Student: The target is recombinase A from an Acidimicrobiia bacterium, and the binder is a nanobody.
Target sequence: MTASILKAAPDGPAPADVAALPVHPGRVIGLEGPTGSGLTRIGLSMLSAASASRQVVVDVRGWLCPLAAWEVGIDPDHLTVVRCDDAHQWSRVLAVLLDGVKAIYAEVPRGVGEGLLRRLGAKARARNATVILNPLAGRVPSGMAFLRVRAVRVEWAGAQEGHGSLGGRTLVVELSGKGAAGRYQVVEVEDDGARPVRVVSRLVTPQIGRSVG
Starting nanobody: QVQLVESGGSLVQPGGSLRLSCAASGRSISDFDVGWFRQAPGKEREFVAAIQSSGGSANYADSAKGRFTLSRDNTKNTVYLQMNSLKPDDTAVYYCAAPGLEQYGNVQIYKPYWGQGTQVTVSS

Structure prediction before any mutation:
Amino acid sequence: MTASILKAAPDGPAPADVAALPVHPGRVIGLEGPTGSGLTRIGLSMLSAASASRQVVVDVRGWLCPLAAWEVGIDPDHLTVVRCDDAHQWSRVLAVLLDGVKAIYAEVPRGVGEGLLRRLGAKARARNATVILNPLAGRVPSGMAFLRVRAVRVEWAGAQEGHGSLGGRTLVVELSGKGAAGRYQVVEVEDDGARPVRVVSRLVTPQIGRSVG
Amino acid sequence: QVQLVESGGSLVQPGGSLRLSCAASGRSISDFDVGWFRQAPGKEREFVAAIQSSGGSANYADSAKGRFTLSRDNTKNTVYLQMNSLKPDDTAVYYCAAPGLEQYGNVQIYKPYWGQGTQVTVSS
């Protein structure tokens, strides 16, 4: 009886040509969700959108290779990957990068305290740099992330129709924070492995009792 | 370090097929991922396809899906790009690339290794 209220957001966009996930200069974006939920692909896609000429990846686990960034369209000559798994060195590396780089995707190692992350976020804002954080444990502290992207589930393209072997998938994520207009949004993001992920549908949870804005 | 040499580029008619090779030396091809890029005159370099070192999993740009196939031959230390149903829009210099991590003090920093390129021309 209230289903039409839940579709206050724009209807489904063009199937293959949709807007990228929002990326805001000078802001921290926090990713969260279990391993294997597509967060790396989301983070690299947002990194690609944040800058056209210098993108930096801070790799903690040693799993992220430049090929993953190439696949979402980052030019190899514009990409820097820094491998660092020590929390002390990690914080120093991030601080130095923020002196000169406007777009950073970083895994966050265990042992990085909340106070340190908040200080790095403040520096990112001061330098007008976009920083996408993927913590290996826990989540980005409350109030630090301008946008939160929480992985909910993965749906493989054609899995029920017998063709999921082509690597296509739909990532269901929740967006929240000021970068999502202060609302939870459930979005479906296409990840076909060889271009930036794309939003293919979204549902915005309406605020009951408010004016339509 | 690693050296990459592309070969196999030539002139072909539309609808034709061509196999490009990316021969590696200095390291085993089984130890690193390989990507293919192309650049047409006056255009920016674009991703074509890449194959992972483990598992042989490959990903393709939209322009390549269904027409191009990557494969790896560890005994010849070579990655192949099989290109079928070629179109004039496929005309470009094709480059293979490999990721390399280099030590700079206490950190490891990525440096891409490029081949010299091989010209593919699709024209009637």
């Amino acid at each position: 009886m209230t289903a039409s209220i839940l579709k206050a957001a724009p209807d489904g966009p063009a199937p293959a040509d949709v807007a990228a996930l929002p990326v805001h200069p000078g802001r921290v974006i926090g990713l969260e969700g279990p391993t294997g939920s597509g967060l790396t692909r989301i983070g690299l896609s947002m990194l690609s959108a944040a800058s056209a000429s210098r993108q930096v990846v801070v790799d903690v686990r040693g799993w992220l290779c430049p090929l993953a960034a190439w696949e979402v369209g980052i030019d190899p000559d514009h990409l820097t990957v820094v491998r660092c798994d020590d929390a002390h060195q990690w914080s120093r590396v991030l601080a130095v990068l923020l002196d000169g780089v406007k777009a950073i995707y970083a895994e966050v190692p265990r042992g990085v305290g909340e106070g340190l992350l908040r200080r790095l976020g403040a520096k990112a804002r001061a330098r007008n740099a976009t920083v996408i954080l993927n913590p290996l444990a826990g989540r980005v502290p409350s109030g630090m992330a301008f946008l939160r992207v929480r992985a909910v589930r993965v749906e493989w393209a054609g899995a029920q129709e017998g063709h999921g072997s082509l690597g296509g998938r739909t990532l269901v994520v929740e967006l929240s924070g000021k970068g999502a207009a202060g609302r939870y949004q459930v979005v479906e993001v296409e990840d076909d492995g060889a271009r930036p992920v794309r939003v293919v549908s979204r549902l915005v949870t309406p605020q009951i009792g408010r004016s339509v804005g | 370090q690693v050296q990459l040499v592309e070969s196999g580029g030539s002139l072909v008619q539309p609808g034709g097929s061509l196999r490009l090779s990316c021969a590696a030396s200095g390291r085993s091809i089984s130890d690193f991922d390989v990507g293919w890029f192309r650049q047409a005159p006056g255009k920016e370099r674009e991703f074509v396809a890449a194959i992972q070192s483990s598992g042989g999993s490959a990903n393709y740009a939209d322009s390549a899906k269904g027409r191009f196939t990557l494969s790896r031959d560890n005994t010849k230390n070579t990655v192949y790009l099989q290109m079928n149903s070629l179109k004039p829009d496929d005309t470009a210099v094709y480059y293979c690339a490999a990721p390399g991590l280099e030590q700079y003090g206490n950190v490891q920093i990525y440096k891409p290794y490029w081949g010299q390129g091989t010209q593919v021309t699709v024209s009637s």
Which surface of the target does the binder cover?

Tutor: It covers a largely nonpolar patch with charged edges. The target's Pro66, Leu67, Trp70 and Pro76 form the greasy part, next to a strand running through Val81 and Arg83. Around them lie the target's acidic Glu71, Asp75 and Asp77, and a loop with Asp192 and Arg195. The binder's third loop, CDR3, lies along the strand through backbone hydrogen bonds, while its framework Arg45 forms salt bridges with Asp75 and Asp77. Numbering simply counts along each chain, so it is not a standard antibody scheme. Nothing here has been tested at the bench: structures and outcomes alike are model predictions.

Student: Trial 1 is Tyr110 to Ser, in CDR3. Tyr110 touches the target's Pro66, Trp70, Leu79 and Val81, and hydrogen-bonds to Trp70. What happens?

Tutor: The predicted effect is positive, so Ser110 joins the reference. Most of the tyrosine's contacts disappear, leaving Val81, but the backbone hydrogen bonding to Val81 survives. Perhaps the small serine lets neighbouring residues sit better: Asp33 now touches the target's Cys65, and Val107 its Cys84.

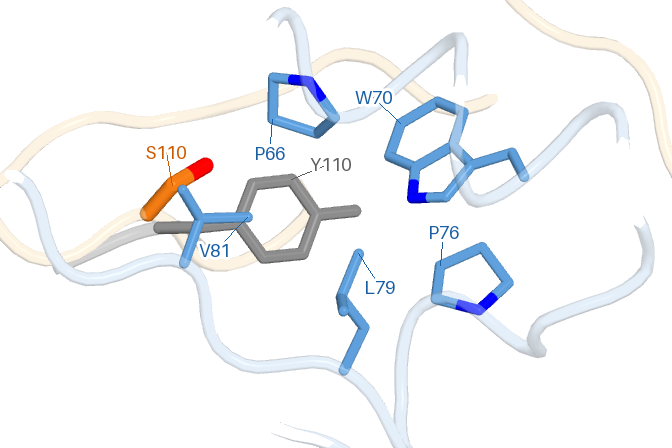
Tyr110 to Ser, with the target's Pro66, Trp70, Pro76, Leu79 and Val81; the old side chain is gray, the new one orange and the target blue. Throughout, dashed lines are the polar contacts of just the one model drawn; the description keeps to bonds found in a majority of the models.

Student: Trial 2 combines three CDR3 mutations: Ala97 to Arg, Pro99 to Ala and Asn106 to Tyr. Do they help?

Tutor: No, the modelled interaction gets much weaker, and the reference stays. Arg97 leaves the target's Trp70 for Pro76 and a salt bridge with Asp77. Ala99 keeps the proline's contacts with Pro66 and Trp70, and Tyr106 rests on Gln89. Meanwhile the binder's Trp114 loses its hydrogen bond to Asp77, and Pro112 loses Pro76. Arg97 may be crowding that corner, but the trial cannot separate the three mutations.

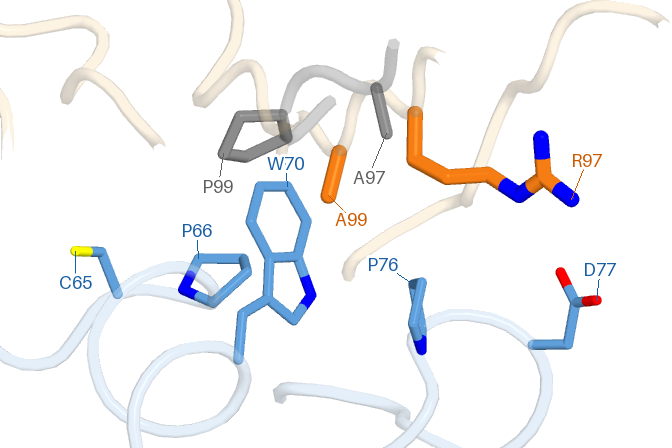
Pro99 to Ala and Ala97 to Arg, near the target's Cys65, Pro66, Trp70, Pro76 and Asp77.

Student: In trial 3, Asn59 in CDR2 becomes Ile. The asparagine hydrogen-bonds to the target's Glu71. What does isoleucine do?

Tutor: The predicted effect is negative, and Asn59 stays. Ile59 still rests against Glu71, but its hydrocarbon side chain cannot hydrogen-bond. Losing that polar link to an acidic residue is the likely cost.

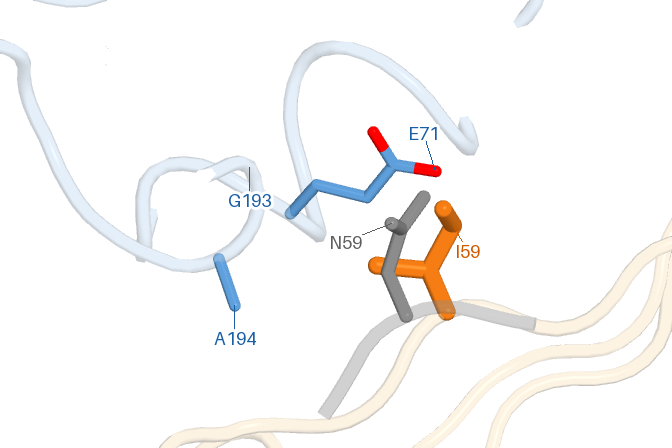
Asn59 to Ile, with the target's Glu71, Gly193 and Ala194.

Student: Trial 4 takes Val34 to Leu in CDR1, Asn59 to Tyr and Pro99 to Ile. How does that trio fare?

Tutor: Badly: a large negative effect is predicted, and none of it is kept. Tyr59 gives up Glu71 for the target's Leu67, Ile99 holds the same two residues as Pro99, and Leu34 has no steady contact. Elsewhere Asp33 loses Leu67 and Ala97 loses Trp70. Gains by Gln52 at Cys65 and Asn106 at Gln89 do not make up for this. The bulkier side chains may push their neighbours aside, though no single mutation can be blamed.

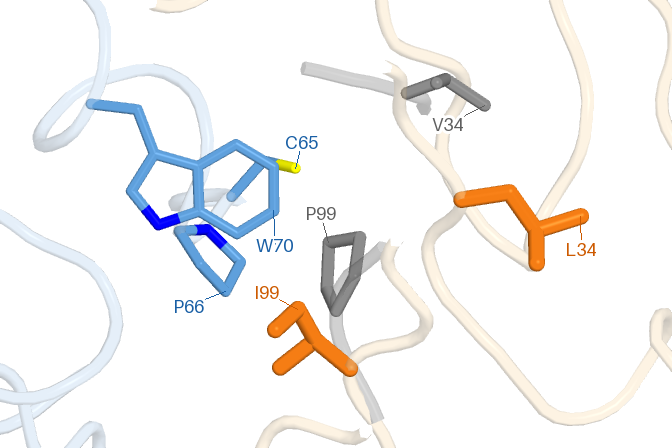
Pro99 to Ile and Val34 to Leu, near the target's Cys65, Pro66 and Trp70.

Student: Trial 5 brings tyrosine back with Ser110 to Tyr, alongside Pro99 to Ala and Asn106 to Ser. Is the combination any better?

Tutor: The modelled interaction gets weaker, so the reference is unchanged. Tyr110 regains the target's Pro66 but not Trp70, and Ala97 loses its own contact with Trp70. Ala99 keeps its predecessor's contacts, and Ser106 hydrogen-bonds to Gln89. The result agrees with trial 1 in not favoring tyrosine at 110, but it doesn't isolate that change.

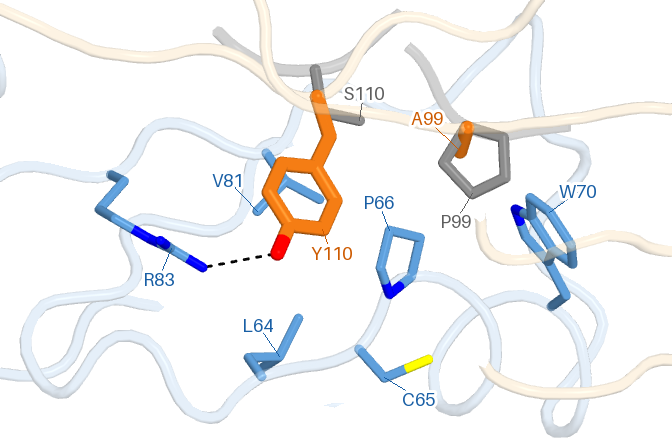
Ser110 to Tyr and Pro99 to Ala, with the target's Leu64, Cys65, Pro66, Trp70, Val81 and Arg83.

Student: Trial 6 joins Asn59 to Pro with two CDR3 mutations, Leu101 to Phe and Val107 to Ile. What is predicted?

Tutor: A positive effect, and all three enter the reference. Phe101 keeps the leucine's contact with the target's Arg83 and adds Pro66 and Val81. Ile107 reaches Gln89 as well as Cys84. Pro59 loses the hydrogen bond to Glu71, just as isoleucine did, yet touches Ala194 too. So that bond is not indispensable when other contacts grow. Extra nonpolar surface probably helps, but the credit is shared.

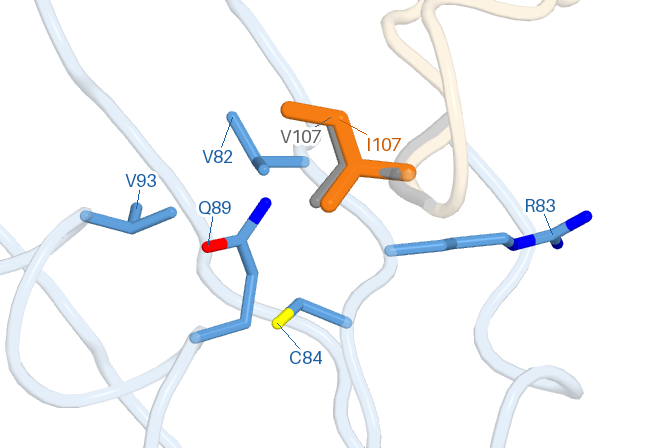
Val107 to Ile, with the target's Val82, Arg83, Cys84, Gln89 and Val93.

Student: Trial 7 changes only Phe101, to Glu. Could a negative charge use the target's Arg83?

Tutor: It does, yet the predicted effect is strongly negative, and Phe101 remains. Glu101 forms the salt bridge with Arg83 but loses the target's Pro66 and Val81, and the side chain of Ser110 drops its hydrogen bond to Val81's backbone. A charged group is a poor match for nonpolar neighbours, and one salt bridge seems not to repay that.

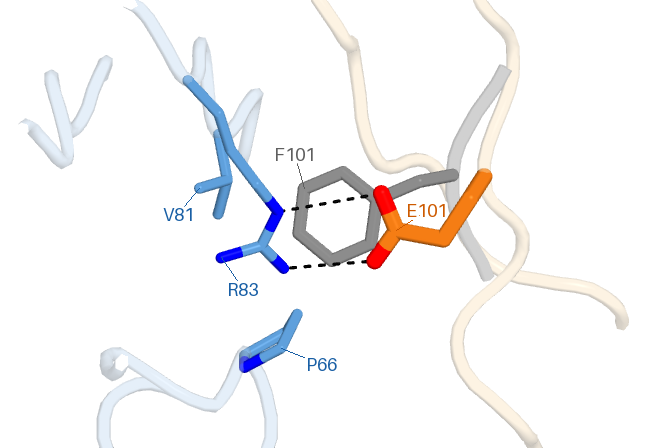
Phe101 to Glu, with the target's Pro66, Val81 and Arg83.

Student: Trial 8 is Ile109 to Asn. That CDR3 residue only grazes the target's Thr80 and Val81. Does it matter?

Tutor: Greatly: the modelled interaction becomes far weaker, and Ile109 stays. The whole binder shifts, Phe101 loses Pro66 and Val81, and Asn109 has no steady contact. Swapping a nonpolar side chain for a polar one may unsettle the loop, but the contacts alone don't explain so large an effect.

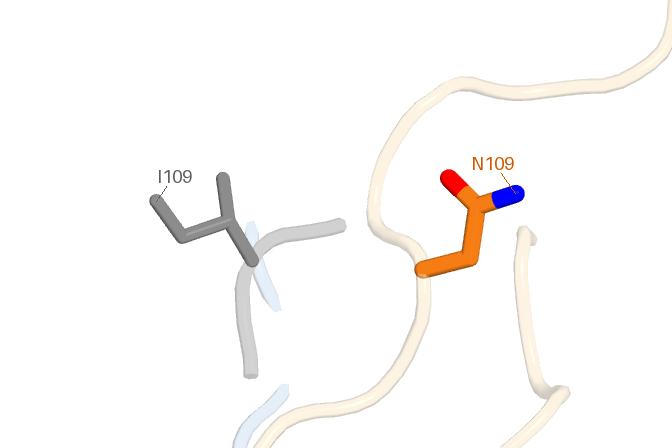
Ile109 to Asn, with the old binder laid onto the new pose and no target residue close enough to draw.

Student: Trial 9 makes a gentler change there, Ile109 to Val. What then?

Tutor: The predicted effect is neutral, and the reference keeps Ile109. Valine is also nonpolar, only slightly smaller, and still grazes the target's Thr80 and Val81, now with Val82.

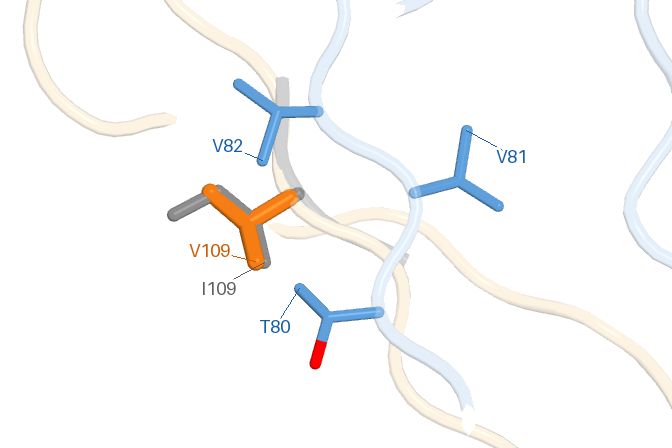
Ile109 to Val, with the target's Thr80, Val81 and Val82.

Student: Trial 10 puts in Ala50 to Arg from CDR2, with Ala97 to Trp and Ile107 to Thr. Is that a gain?

Tutor: Quite the opposite: a large negative effect is predicted, and nothing is carried forward. Arg50 gains a salt bridge with the target's Glu71, and Trp97 spreads over Pro66, Leu67 and Trp70. But Thr107 has only marginal contacts, Asp33 loses Leu67, and Arg45 loses its salt bridge with Asp75. Two large side chains replacing alanines may force these losses, though the three mutations remain entangled.

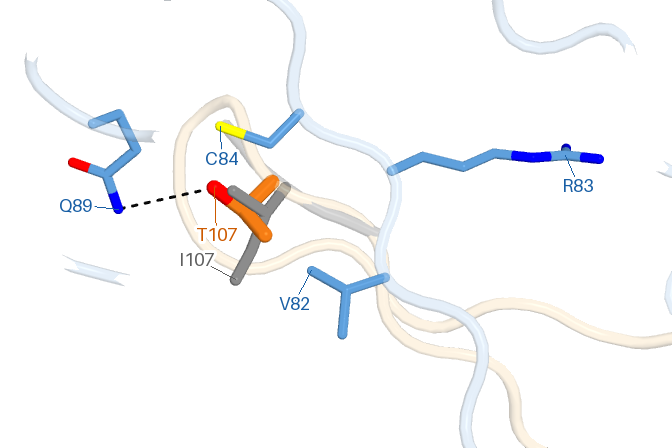
Ile107 to Thr, with the target's Val82, Arg83, Cys84 and Gln89.

Student: Trial 11 is Ser54 to Asn, in CDR2. Does it change anything?

Tutor: Hardly: the predicted strength is about the same, and Ser54 stays for now. Neither side chain has a steady contact with the target, which fits a neutral result.

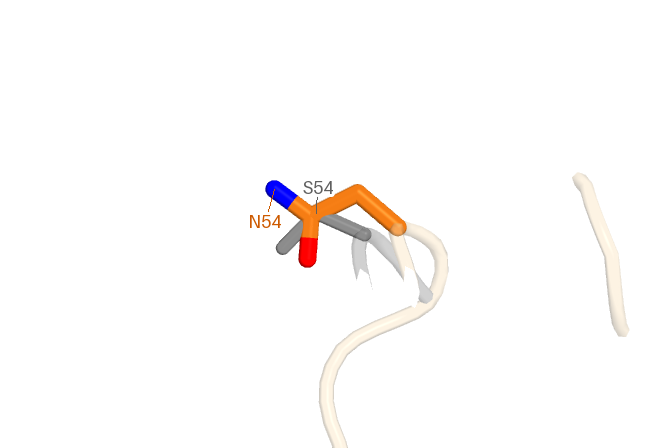
Ser54 to Asn, with no target residue close enough to draw.

Student: Trial 12 combines Ser54 to Asn, Pro99 to Ala and Ile109 to Val. How does it compare with the reference?

Tutor: The modelled interaction gets stronger, and all three mutations are adopted. Ala99 still touches the target's Pro66 and Trp70. Around it, the side chain of Asp33 gains a hydrogen bond to Leu67's backbone, and both Asp33 and Ala50 reach Trp70, though Ala97 loses it. The changes at 54 and 109 were neutral alone, so suspicion falls on the smaller alanine making room, but it has not been tried alone here.

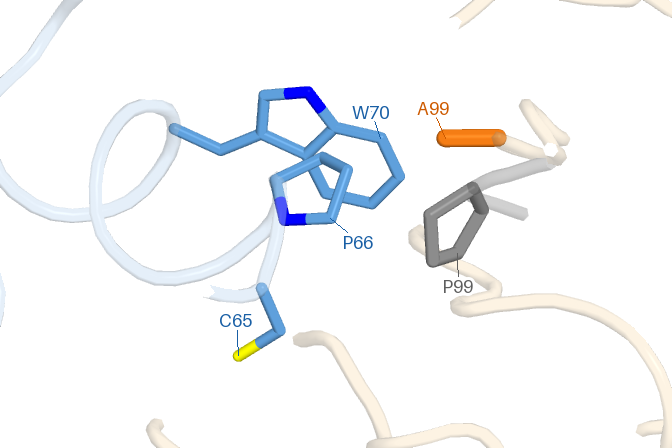
Pro99 to Ala, with the target's Cys65, Pro66 and Trp70.

Student: Trial 13 is Gln108 to Met, in CDR3. Gln108 shares a backbone hydrogen bond with the target's Arg83. Does the side chain matter?

Tutor: Not noticeably: the effect is neutral, and Gln108 is kept. Met108 retains the backbone bond and adds contact with Arg83, without predicted benefit. The backbone probably does the main work here.

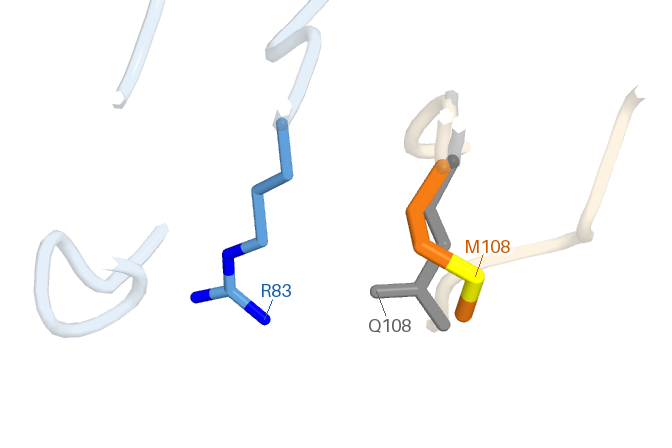
Gln108 to Met, with the target's Arg83.

Student: Trial 14 combines Val34 to Tyr, Pro59 to Thr and Asn106 to Lys. What is the result?

Tutor: A negative predicted effect, so the reference holds. Thr59 restores a hydrogen bond to the target's Glu71 but loses Leu67. Lys106 gives up the asparagine's hydrogen bond to Gln89, and Asp33 loses its bond to Leu67's backbone and its contact with Trp70. Tyr34 barely reaches the target. These losses plausibly outweigh the regained bond, but the culprit is unclear.

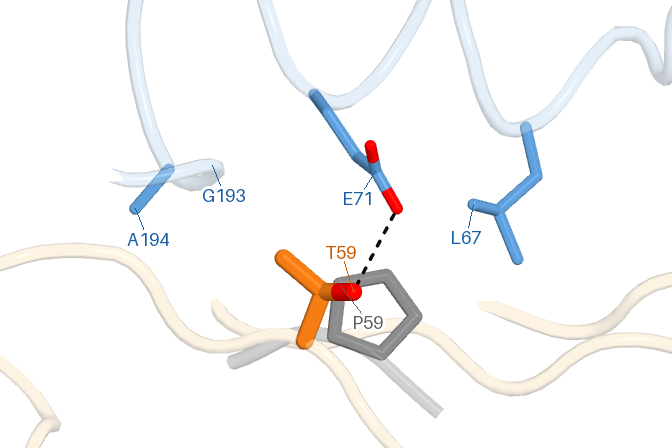
Pro59 to Thr, with the target's Leu67, Glu71, Gly193 and Ala194.

Student: Trial 15 tests position 34 alone, Val34 to Thr. Does it tolerate a polar group?

Tutor: Apparently so: there is no real predicted change, and Val34 stays. Both side chains only brush the target's Trp70, and they are similar in size.

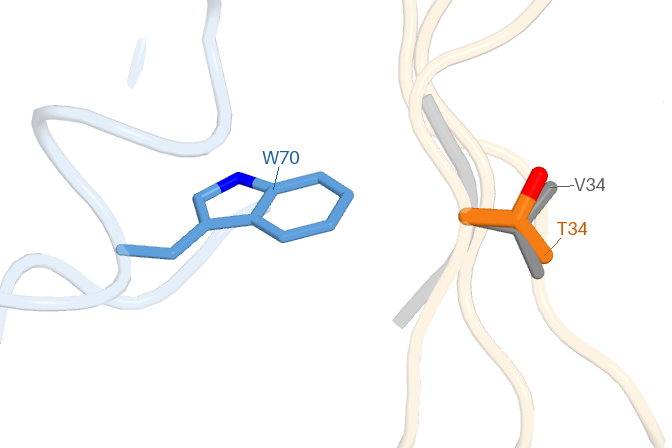
Val34 to Thr, with the target's Trp70.

Student: Trial 16 takes Asp33 to Tyr, Asn106 to Trp and Ile107 to Met. Do larger side chains grip better?

Tutor: Not by this prediction, which is negative; the reference is unchanged. Tyr33 touches the target's Cys65, Pro66 and Leu67 and hydrogen-bonds to Arg83, but loses Trp70 and the bond to Leu67's backbone. Trp106 keeps its bond to Gln89 and adds contacts, whereas Met107 loses its firm hold on Cys84. More contact does not guarantee a better prediction, and the contacts don't settle which mutation hurts.

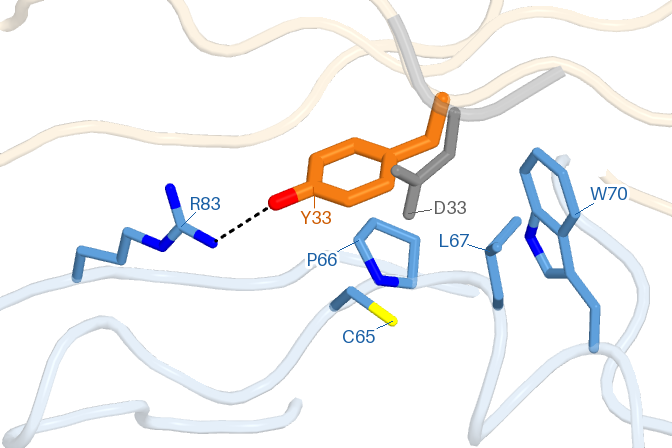
Asp33 to Tyr, with the target's Cys65, Pro66, Leu67, Trp70 and Arg83.

Student: Trial 17 has Asn106 to Leu, Ile107 to Met and Ser110 to Trp. What does the model say?

Tutor: The modelled interaction gets far weaker, and all three are dropped. Trp110 covers the target's Pro66, Trp70, Leu79 and Val81, but the serine side chain's bond to Val81's backbone is gone. Leu106 cannot hydrogen-bond to Gln89, and Asp33 again loses Leu67's backbone and Trp70. A bulky 110 may displace its neighbours, though the trio shares the blame.

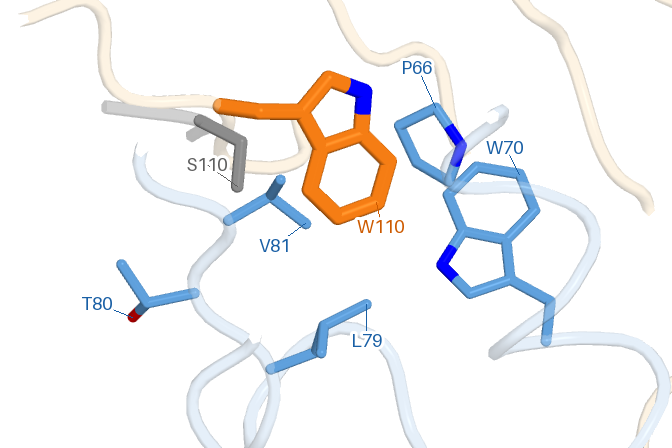
Ser110 to Trp, with the target's Pro66, Trp70, Leu79, Thr80 and Val81.

Student: Which design is best overall, and what does this target want from a binder?

Tutor: The best is the reference set in trial 12, predicted to be far better than the start.
Final design: QVQLVESGGSLVQPGGSLRLSCAASGRSISDFDVGWFRQAPGKEREFVAAIQSNGGSAPYADSAKGRFTLSRDNTKNTVYLQMNSLKPDDTAVYYCAAAGFEQYGNIQVSKPYWGQGTQVTVSS

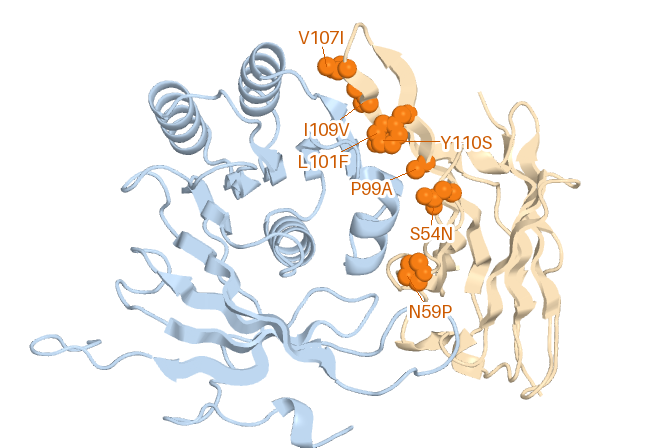
The whole final complex, with the target pale blue, the binder pale orange and the side chains that differ from the start shown as orange spheres.

Tutor: The predictions favor a compact, mostly nonpolar CDR3 against the target's Pro66, Trp70 and Val81. Position 101 wants a nonpolar side chain, with phenylalanine in the best design and glutamate strongly disfavored. Position 109 accepts isoleucine or valine, but not asparagine. Serine suits 110 better than tyrosine; tryptophan there appears only in a losing combination. Small alanines at 97 and 99 fit the best design, though neither is proven alone.

At the polar points, Asp33 bonds to Leu67's backbone and Asn106 to Gln89. Every combination replacing either one scores worse, but none isolates the cause. Framework Arg45 and Asp62 pair with the target's acids and with Arg195 respectively; neither has been varied. Position 59 is less clear: isoleucine alone hurts, while proline succeeds only in company. Positions 34, 54 and 108 each tolerate the one single change tried. Above all, the predictions warn against charge in the nonpolar patch, and against assuming that a bigger side chain or a new salt bridge must help.